The binder covers a mostly helical surface of an addiction module antidote protein from Burkholderiaceae, where leucines and other nonpolar side chains lie among charged ones. The sequence used may be a single domain of the protein.

Target: MNSTGQTYIDSLTAADREILSEGLCALLRERSVAYEIAAKVALAQGLAKPDVTDFGLPDILRLSRIL

Starting antibody Fv: VH: QVQLVQSGAEVKKPGASVKVSCKAFGYTFTDYDMHWVRQAPGQGLEWVGWINPQSGRTNYAQKFQGRVTMTRDTSISTAYMELSRLRSDDTAVYYCARDNYELLAIDIWGQGTMVTVSS VL: DIQMTQSPSSVSASVGDRVTIACRASESIGIFLNWYQQRPGKAPQLLIYALDNLQSGVPSRFSGSGSGTDFTLTINSLQPEDFATYYCQQISVGYATFGGGTKLEIK

Co-folded model of the target and the binder:
Amino acid sequence: MNSTGQTYIDSLTAADREILSEGLCALLRERSVAYEIAAKVALAQGLAKPDVTDFGLPDILRLSRIL
Amino acid sequence: QVQLVQSGAEVKKPGASVKVSCKAFGYTFTDYDMHWVRQAPGQGLEWVGWINPQSGRTNYAQKFQGRVTMTRDTSISTAYMELSRLRSDDTAVYYCARDNYELLAIDIWGQGTMVTVSS
Amino acid sequence: DIQMTQSPSSVSASVGDRVTIACRASESIGIFLNWYQQRPGKAPQLLIYALDNLQSGVPSRFSGSGSGTDFTLTINSLQPEDFATYYCQQISVGYATFGGGTKLEIK
Repeated sequence: MNSTGQTYIDSLTAADREILSEGLCALLRERSVAYEIAAKVALAQGLAKPDVTDFGLPDILRLSRIL
Repeated sequence: QVQLVQSGAEVKKPGASVKVSCKAFGYTFTDYDMHWVRQAPGQGLEWVGWINPQSGRTNYAQKFQGRVTMTRDTSISTAYMELSRLRSDDTAVYYCARDNYELLAIDIWGQGTMVTVSS
Repeated sequence: DIQMTQSPSSVSASVGDRVTIACRASESIGIFLNWYQQRPGKAPQLLIYALDNLQSGVPSRFSGSGSGTDFTLTINSLQPEDFATYYCQQISVGYATFGGGTKLEIK
């Protein structure tokens, strides 16, 4: 993460950062459930399961940690 | 080669403080969070907290709130954990460990720093 | 906080055996379950990440499985180098929690 993006995040109020963090946490939960369903379906069809990156899980976690 | 190298063993008396360092090599230090995890002799792993090296934000396990401080110096790619008001049950090996969000896991551990607290 | 419970706390096994280690979370954690191996006197090492993905260099005799709150590490055809302590771990946005560990000893 570059310092310019972190500077903008640091200028937010603590309350605003908390709301954003809660939103990212909710999104991570929703996308992980979607991943689990997709993986189950793929395996039932004899296909390789999808990558966690296809559901944005690493990016959501990374963003949640800079707030 | 990605590596975390920690400072040497410490012996402290109850009531003192200890500061352990963890220097990162082989990756961009500010791109990944750093966890601290301790292990008392013969016991399991206990999470102490994490620091985001870019922002300096931290989150501590409730047990350590008010006694632990995690900091970093980005110019030398080094994280620090300071534990104050030490007591004998703080005797443990303290590990730093990198949070690799790409794997959704902690992937690289330091060699550990033994901190012994005895009167 | 999410509690992670491992069972058994220790197991004795012979080379060539199949060993299973259970891990239970106090609430659903989805795929955010990792396994670590710790050999005596060494730092832990990542073994399995995101439920069932083997870390680079980990032999295929290791596998992870489970869903929701119940997870299993399986070691097929146990080797001498597998005698170690194994930890499950949940990882979340705000914190991480380790199971109590399972020590695997040679019989």

All structures and binding effects described here are computed predictions, not measurements. Binder residues are marked HC (heavy chain) or LC (light chain), and unmarked residues belong to the target. Numbering is sequential along each chain and follows no antibody scheme. Each variant is made from, and compared with, the best design so far, called the incumbent.

## Variant 1: HC 99

The predicted affinity conferred by D to N at HC position 99 trails that of the incumbent. In CDR-H3, HC D99 forms a salt bridge with target R65, whereas the neutral amide holds no stable contact. HC Y101 comes to rest against R65, but apparently this does not replace the lost polar interaction.

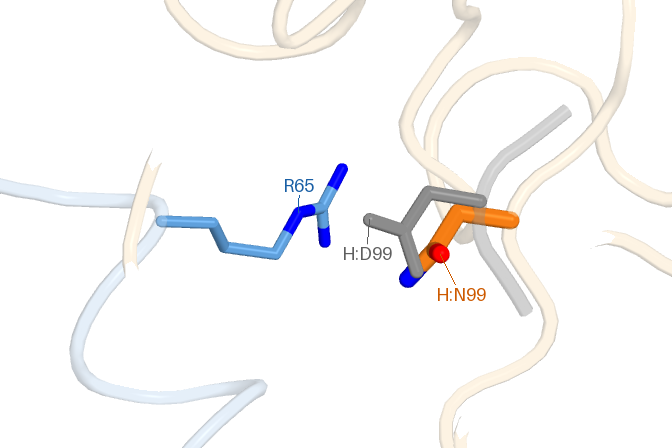
D to N at HC position 99, with the old side chain gray, the new one orange and target R65 blue. In every panel, a dashed line is a polar contact in that particular model; only those that persist from model to model count as bonds in the text.

## Variant 2: LC 92

In terms of modelled binding, S to L at LC position 92 is neither a gain nor a loss. This CDR-L3 residue exchanges a backbone hydrogen bond to target R65 for packing against R29, plausibly an even trade.

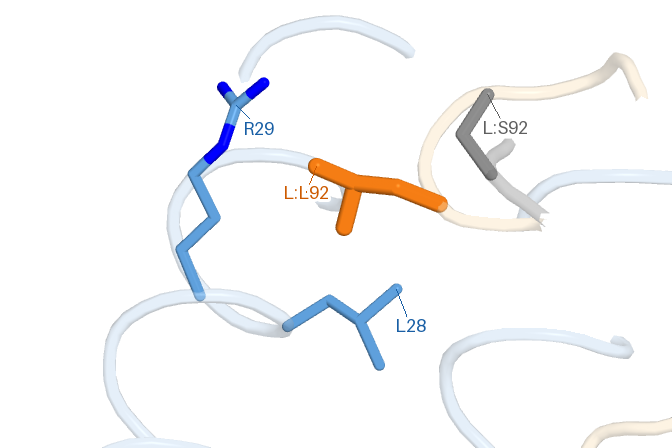
S to L at LC position 92, with target L28 and R29.

## Variant 3: LC 91

Substituting I to L at LC position 91 makes no appreciable difference to predicted complex formation. Either isomer only grazes target R65 from CDR-L3, which may explain the tolerance. Elsewhere, HC Q54 gains packing against M1, and LC V93 loses its contact with C25.

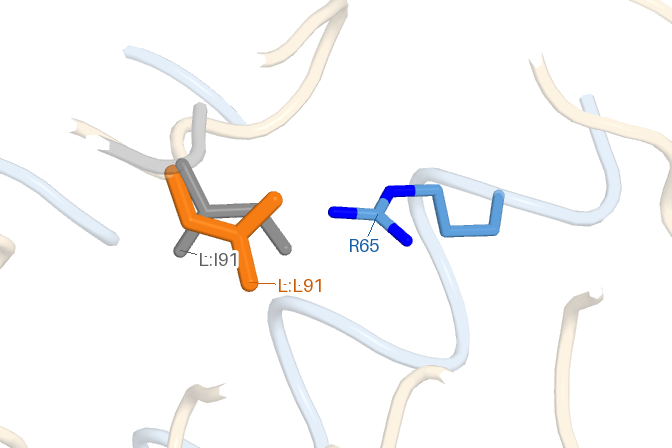
I to L at LC position 91, with target R65.

## Variant 4: LC 93

Next to the incumbent, the variant with V to G at LC position 93 is expected to bind about equally well. The CDR-L3 valine lies against target C25 and S64, while glycine keeps no lasting contact. That packing appears dispensable in this background.

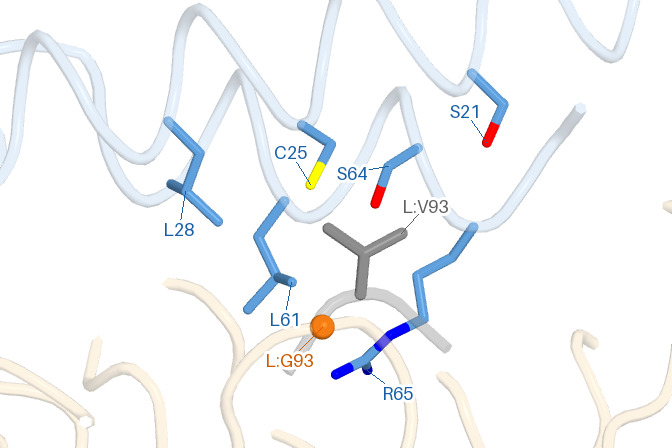
V to G at LC position 93, with target residues including C25 and S64.

## Variant 5: HC 99

The variant with D to S at HC position 99 is predicted to preserve affinity. The salt bridge to target R65 disappears, as do the HC R57 bridge to D10 and the packing of HC S55 against Q6 and HC L104 against V52. However, R65 gains hydrogen bonds with HC N52 and the backbones of HC T30 and HC D31. These new polar partners may explain why serine is tolerated where asparagine is not.

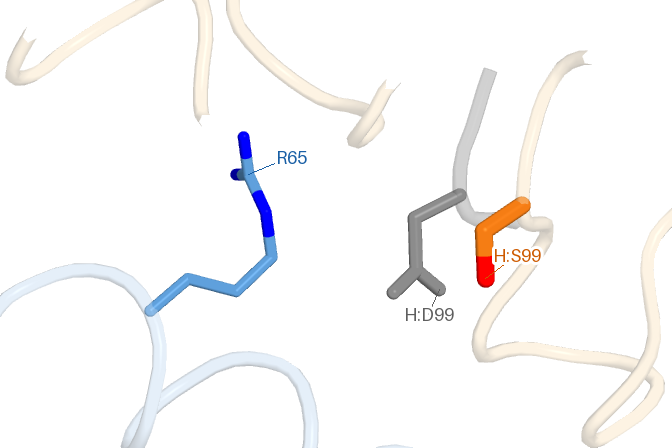
D to S at HC position 99, with target R65.

## Variant 6: HC 33

The computed affinity conferred by D to T at HC position 33 exceeds that of the incumbent. This CDR-H1 residue gives up its salt bridge to target R65 but still packs against it. New packing appears between HC Y101 and R65, HC L104 and L61, and LC F32 and L57. With HC D99 already pairing with R65, another acid may be worth less than a closer fit. The substitution is carried forward in the new incumbent.

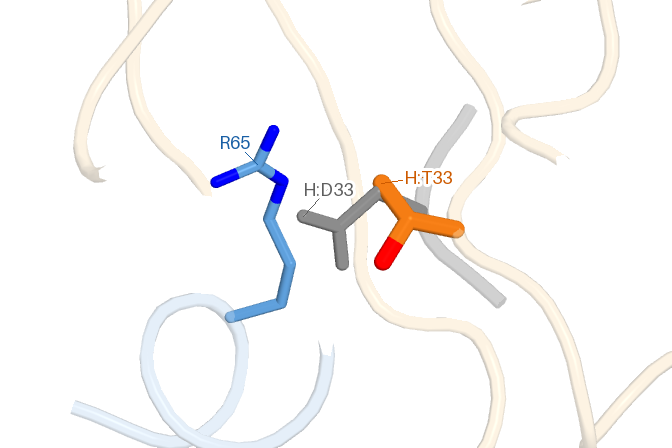
D to T at HC position 33, with target R65.

## Variant 7: LC 30

For predicted binding, G to T at LC position 30 is neither an advance nor a setback. The CDR-L1 glycine only skims target E36, while threonine packs against S32 and hydrogen-bonds to it. The contacts do not explain why this brings no benefit.

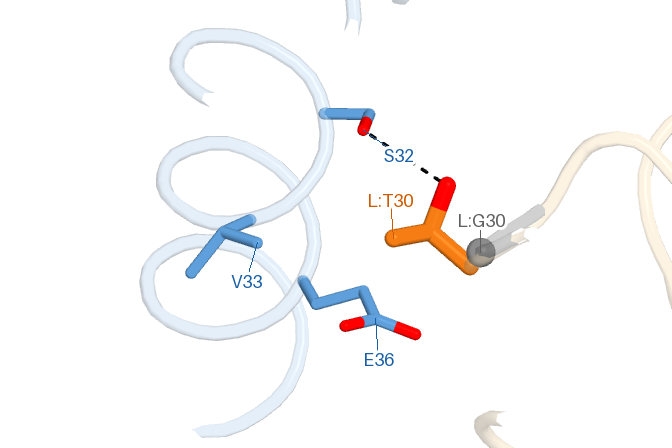
G to T at LC position 30, with target S32, V33 and E36.

## Variant 8: HC 54

Changing Q to D at HC position 54 leaves modelled complex formation about the same. The CDR-H2 glutamine hydrogen-bonds to the backbone of target M1, which the shorter aspartate scarcely reaches. Chain ends are often mobile, so this bond may be worth little.

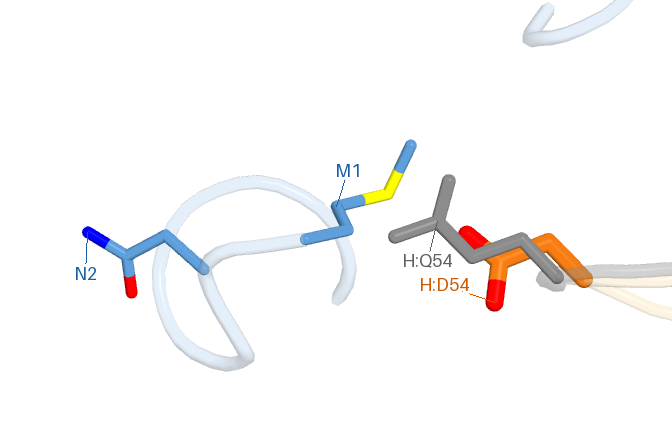
Q to D at HC position 54, with target M1 and N2.

## Variant 9: HC 50

Compared with the incumbent, the variant with W to A at HC position 50 is predicted to bind worse. The CDR-H2 tryptophan lies against target R65, and alanine has no persistent contact. HC Y101 also loses its packing with R65, while LC V93 loses its packing with L24 and its backbone hydrogen bond to S64. The broad ring probably helps seat the arginine and the surrounding interface.

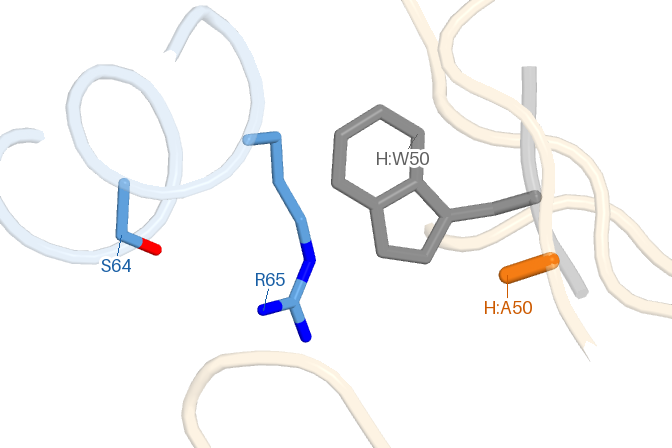
W to A at HC position 50, with target S64 and R65.

## Variant 10: HC 54

The variant with Q to E at HC position 54 is modelled as affinity-preserving. The hydrogen bond to the target M1 backbone gives way to a glancing contact with N2. As with aspartate, this suggests that little depends on holding the target's N-terminus.

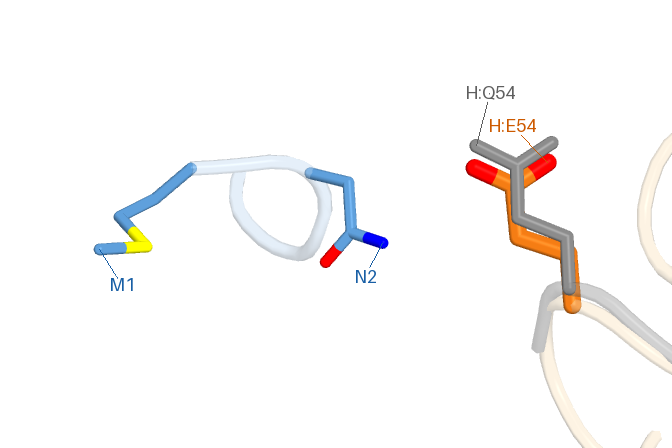
Q to E at HC position 54, with target M1 and N2.

## Variant 11: LC 93

The expected affinity with V to S at LC position 93 roughly equals the incumbent's. Serine keeps the packing with target C25 and the backbone hydrogen bonds to S64 and R65. Packing with L24 and S64 is lost, as is that of HC L104 with L61. Like glycine earlier, serine suggests that valine's bulk is optional.

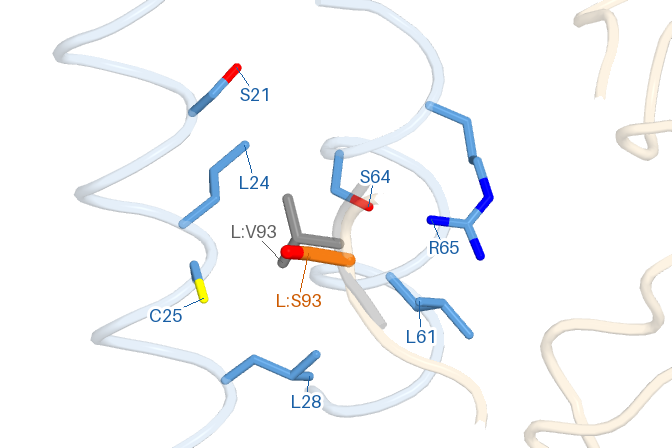
V to S at LC position 93, with target residues including L24, C25, S64 and R65.

## Variant 12: LC 94

In terms of computed binding, G to Q at LC position 94 is neither a gain nor a loss. This CDR-L3 position swaps a faint contact with target R65 for faint ones with E18 and S21, so it seems peripheral. Packing of HC L104 with L61 and of LC V93 with L24 lapses without evident cost.

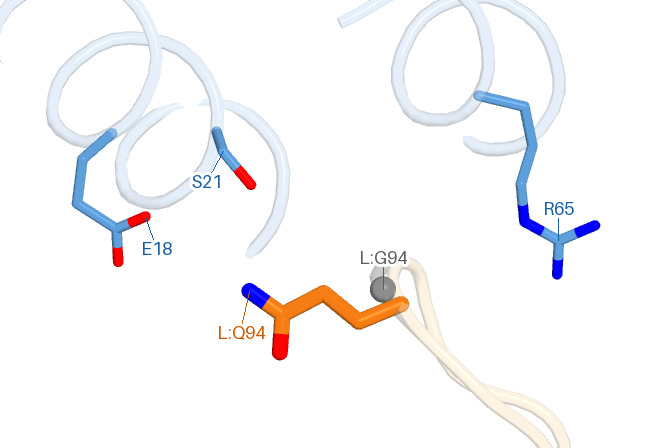
G to Q at LC position 94, with target E18, S21 and R65.

## Variant 13: LC 27

Substituting E to D at LC position 27 has no clear consequence for predicted complex formation. The CDR-L1 glutamate only brushes target R29, and the shorter acid makes no stable contact. There is probably little here to lose.

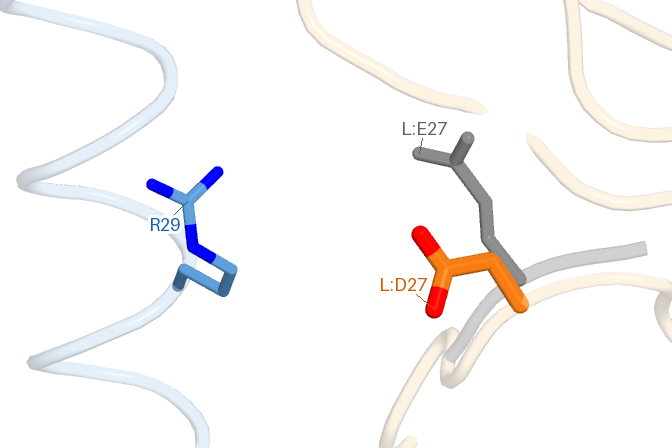
E to D at LC position 27, with target R29.

## Variant 14: LC 32

Next to the incumbent, the variant with F to Y at LC position 32 is predicted to bind far worse. The CDR-L1 phenylalanine nestles against target L28, S32 and L57. Tyrosine keeps L28 and S32 and adds a hydrogen bond to S32, but it loses L57. LC V93 also loses its backbone hydrogen bonds to S64 and R65. One plausible reading is that the hydroxyl fits this leucine-lined patch poorly and shifts the light chain.

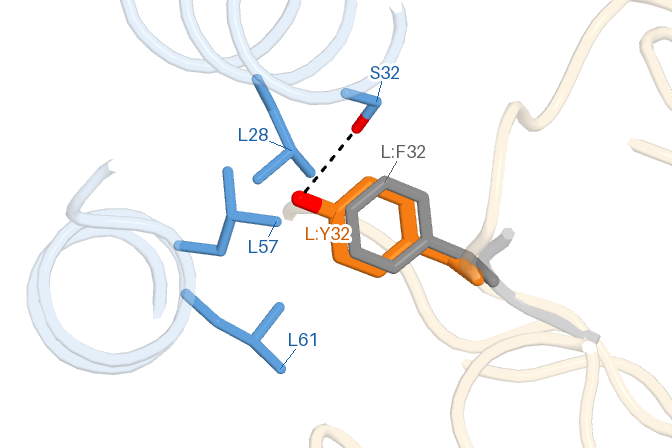
F to Y at LC position 32, with target L28, S32, L57 and L61.

## Variant 15: LC 92

The variant with S to L at LC position 92, now alongside HC T33, is computed to preserve affinity. Leucine replaces the backbone hydrogen bond to target R65 with packing against C25, L28 and R29, and the LC S28 backbone gains a hydrogen bond to R29. LC V93 loses its backbone bonds to S64 and R65. Gains and losses again seem to cancel.

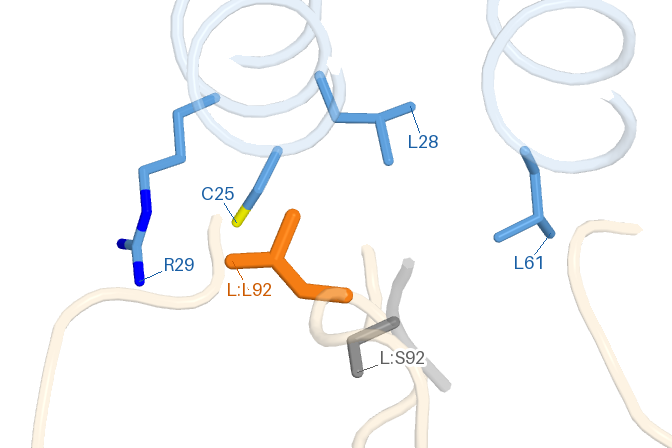
S to L at LC position 92, with target C25, L28, R29 and L61.

## Variant 16: LC 52

The modelled affinity conferred by D to S at LC position 52 falls short of the incumbent's. In CDR-L2, a salt bridge to target K49 becomes a hydrogen bond. HC L104 also loses contact with L61, but variants 11 and 12 tolerate that, so the missing charge is the likelier cause.

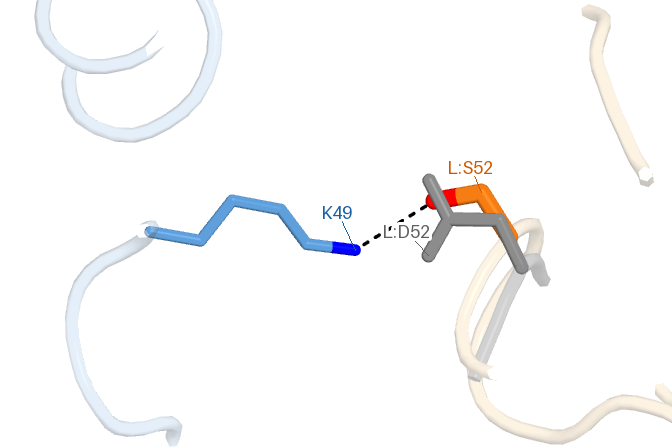
D to S at LC position 52, with target K49.

## Variant 17: HC 99

In terms of predicted binding, D to E at HC position 99 is a large improvement over the incumbent. Both acids form a salt bridge with target R65, and the only added contact is LC V93 packing against L28. Glutamate's extra methylene may let the charges meet with better geometry, though the contacts alone do not explain the size of the gain. The substitution is carried forward.

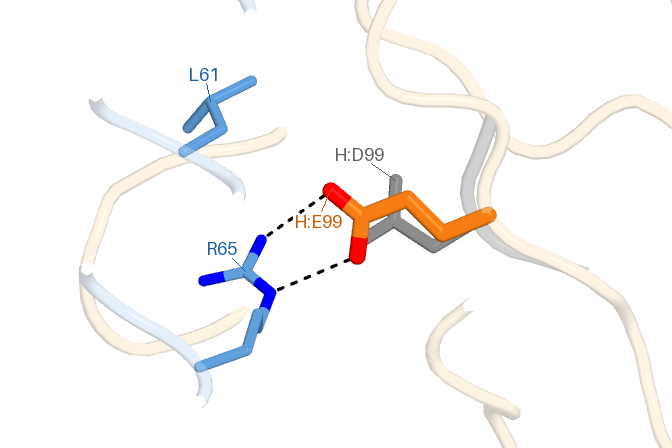
D to E at HC position 99, with target L61 and R65.

## Final design

The best design is variant 17, which combines D to T at HC position 33 with D to E at HC position 99. It is predicted to bind far better than the start, and its interface is modelled with confidence.

Final sequence: VH: QVQLVQSGAEVKKPGASVKVSCKAFGYTFTDYTMHWVRQAPGQGLEWVGWINPQSGRTNYAQKFQGRVTMTRDTSISTAYMELSRLRSDDTAVYYCARENYELLAIDIWGQGTMVTVSS VL: DIQMTQSPSSVSASVGDRVTIACRASESIGIFLNWYQQRPGKAPQLLIYALDNLQSGVPSRFSGSGSGTDFTLTINSLQPEDFATYYCQQISVGYATFGGGTKLEIK

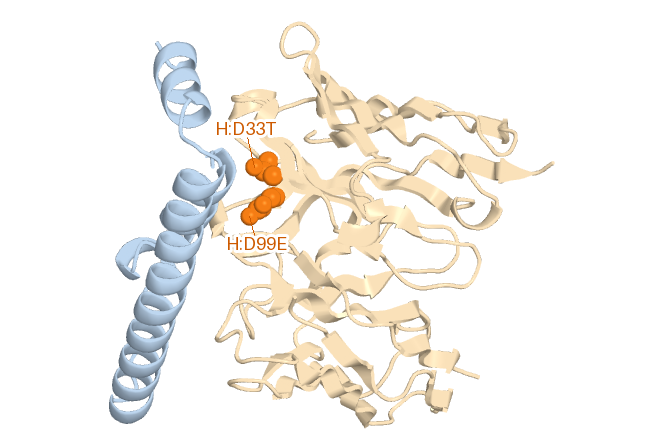
The whole final complex, with the target pale blue, the binder pale orange, and HC T33 and HC E99 as orange spheres.

## What this target wants

The predictions favor a binder built around target R65. It is best served by an acid at HC 99, with glutamate preferred to aspartate when tested alongside HC T33. Neutral threonine is favored over another acid at HC 33. The aromatic rings of HC W50 and HC Y101 pack against the arginine.

They also favor nonpolar side chains on the target's leucine-rich surface: LC F32 against L28 and L57, and HC L104 against V52, L57, P58 and L61. An acid at LC 52 suits K49, and HC R57 pairs with D10. The roles of HC R57, HC Y101 and HC L104 rest on modelled contacts alone, since none is varied.

The substitutions to avoid are tyrosine at LC 32 above all, then alanine at HC 50, serine at LC 52 and asparagine at HC 99. Those tried at HC 54 and at LC 27, 30 and 91 to 94 leave predicted binding about the same, even when they add contacts.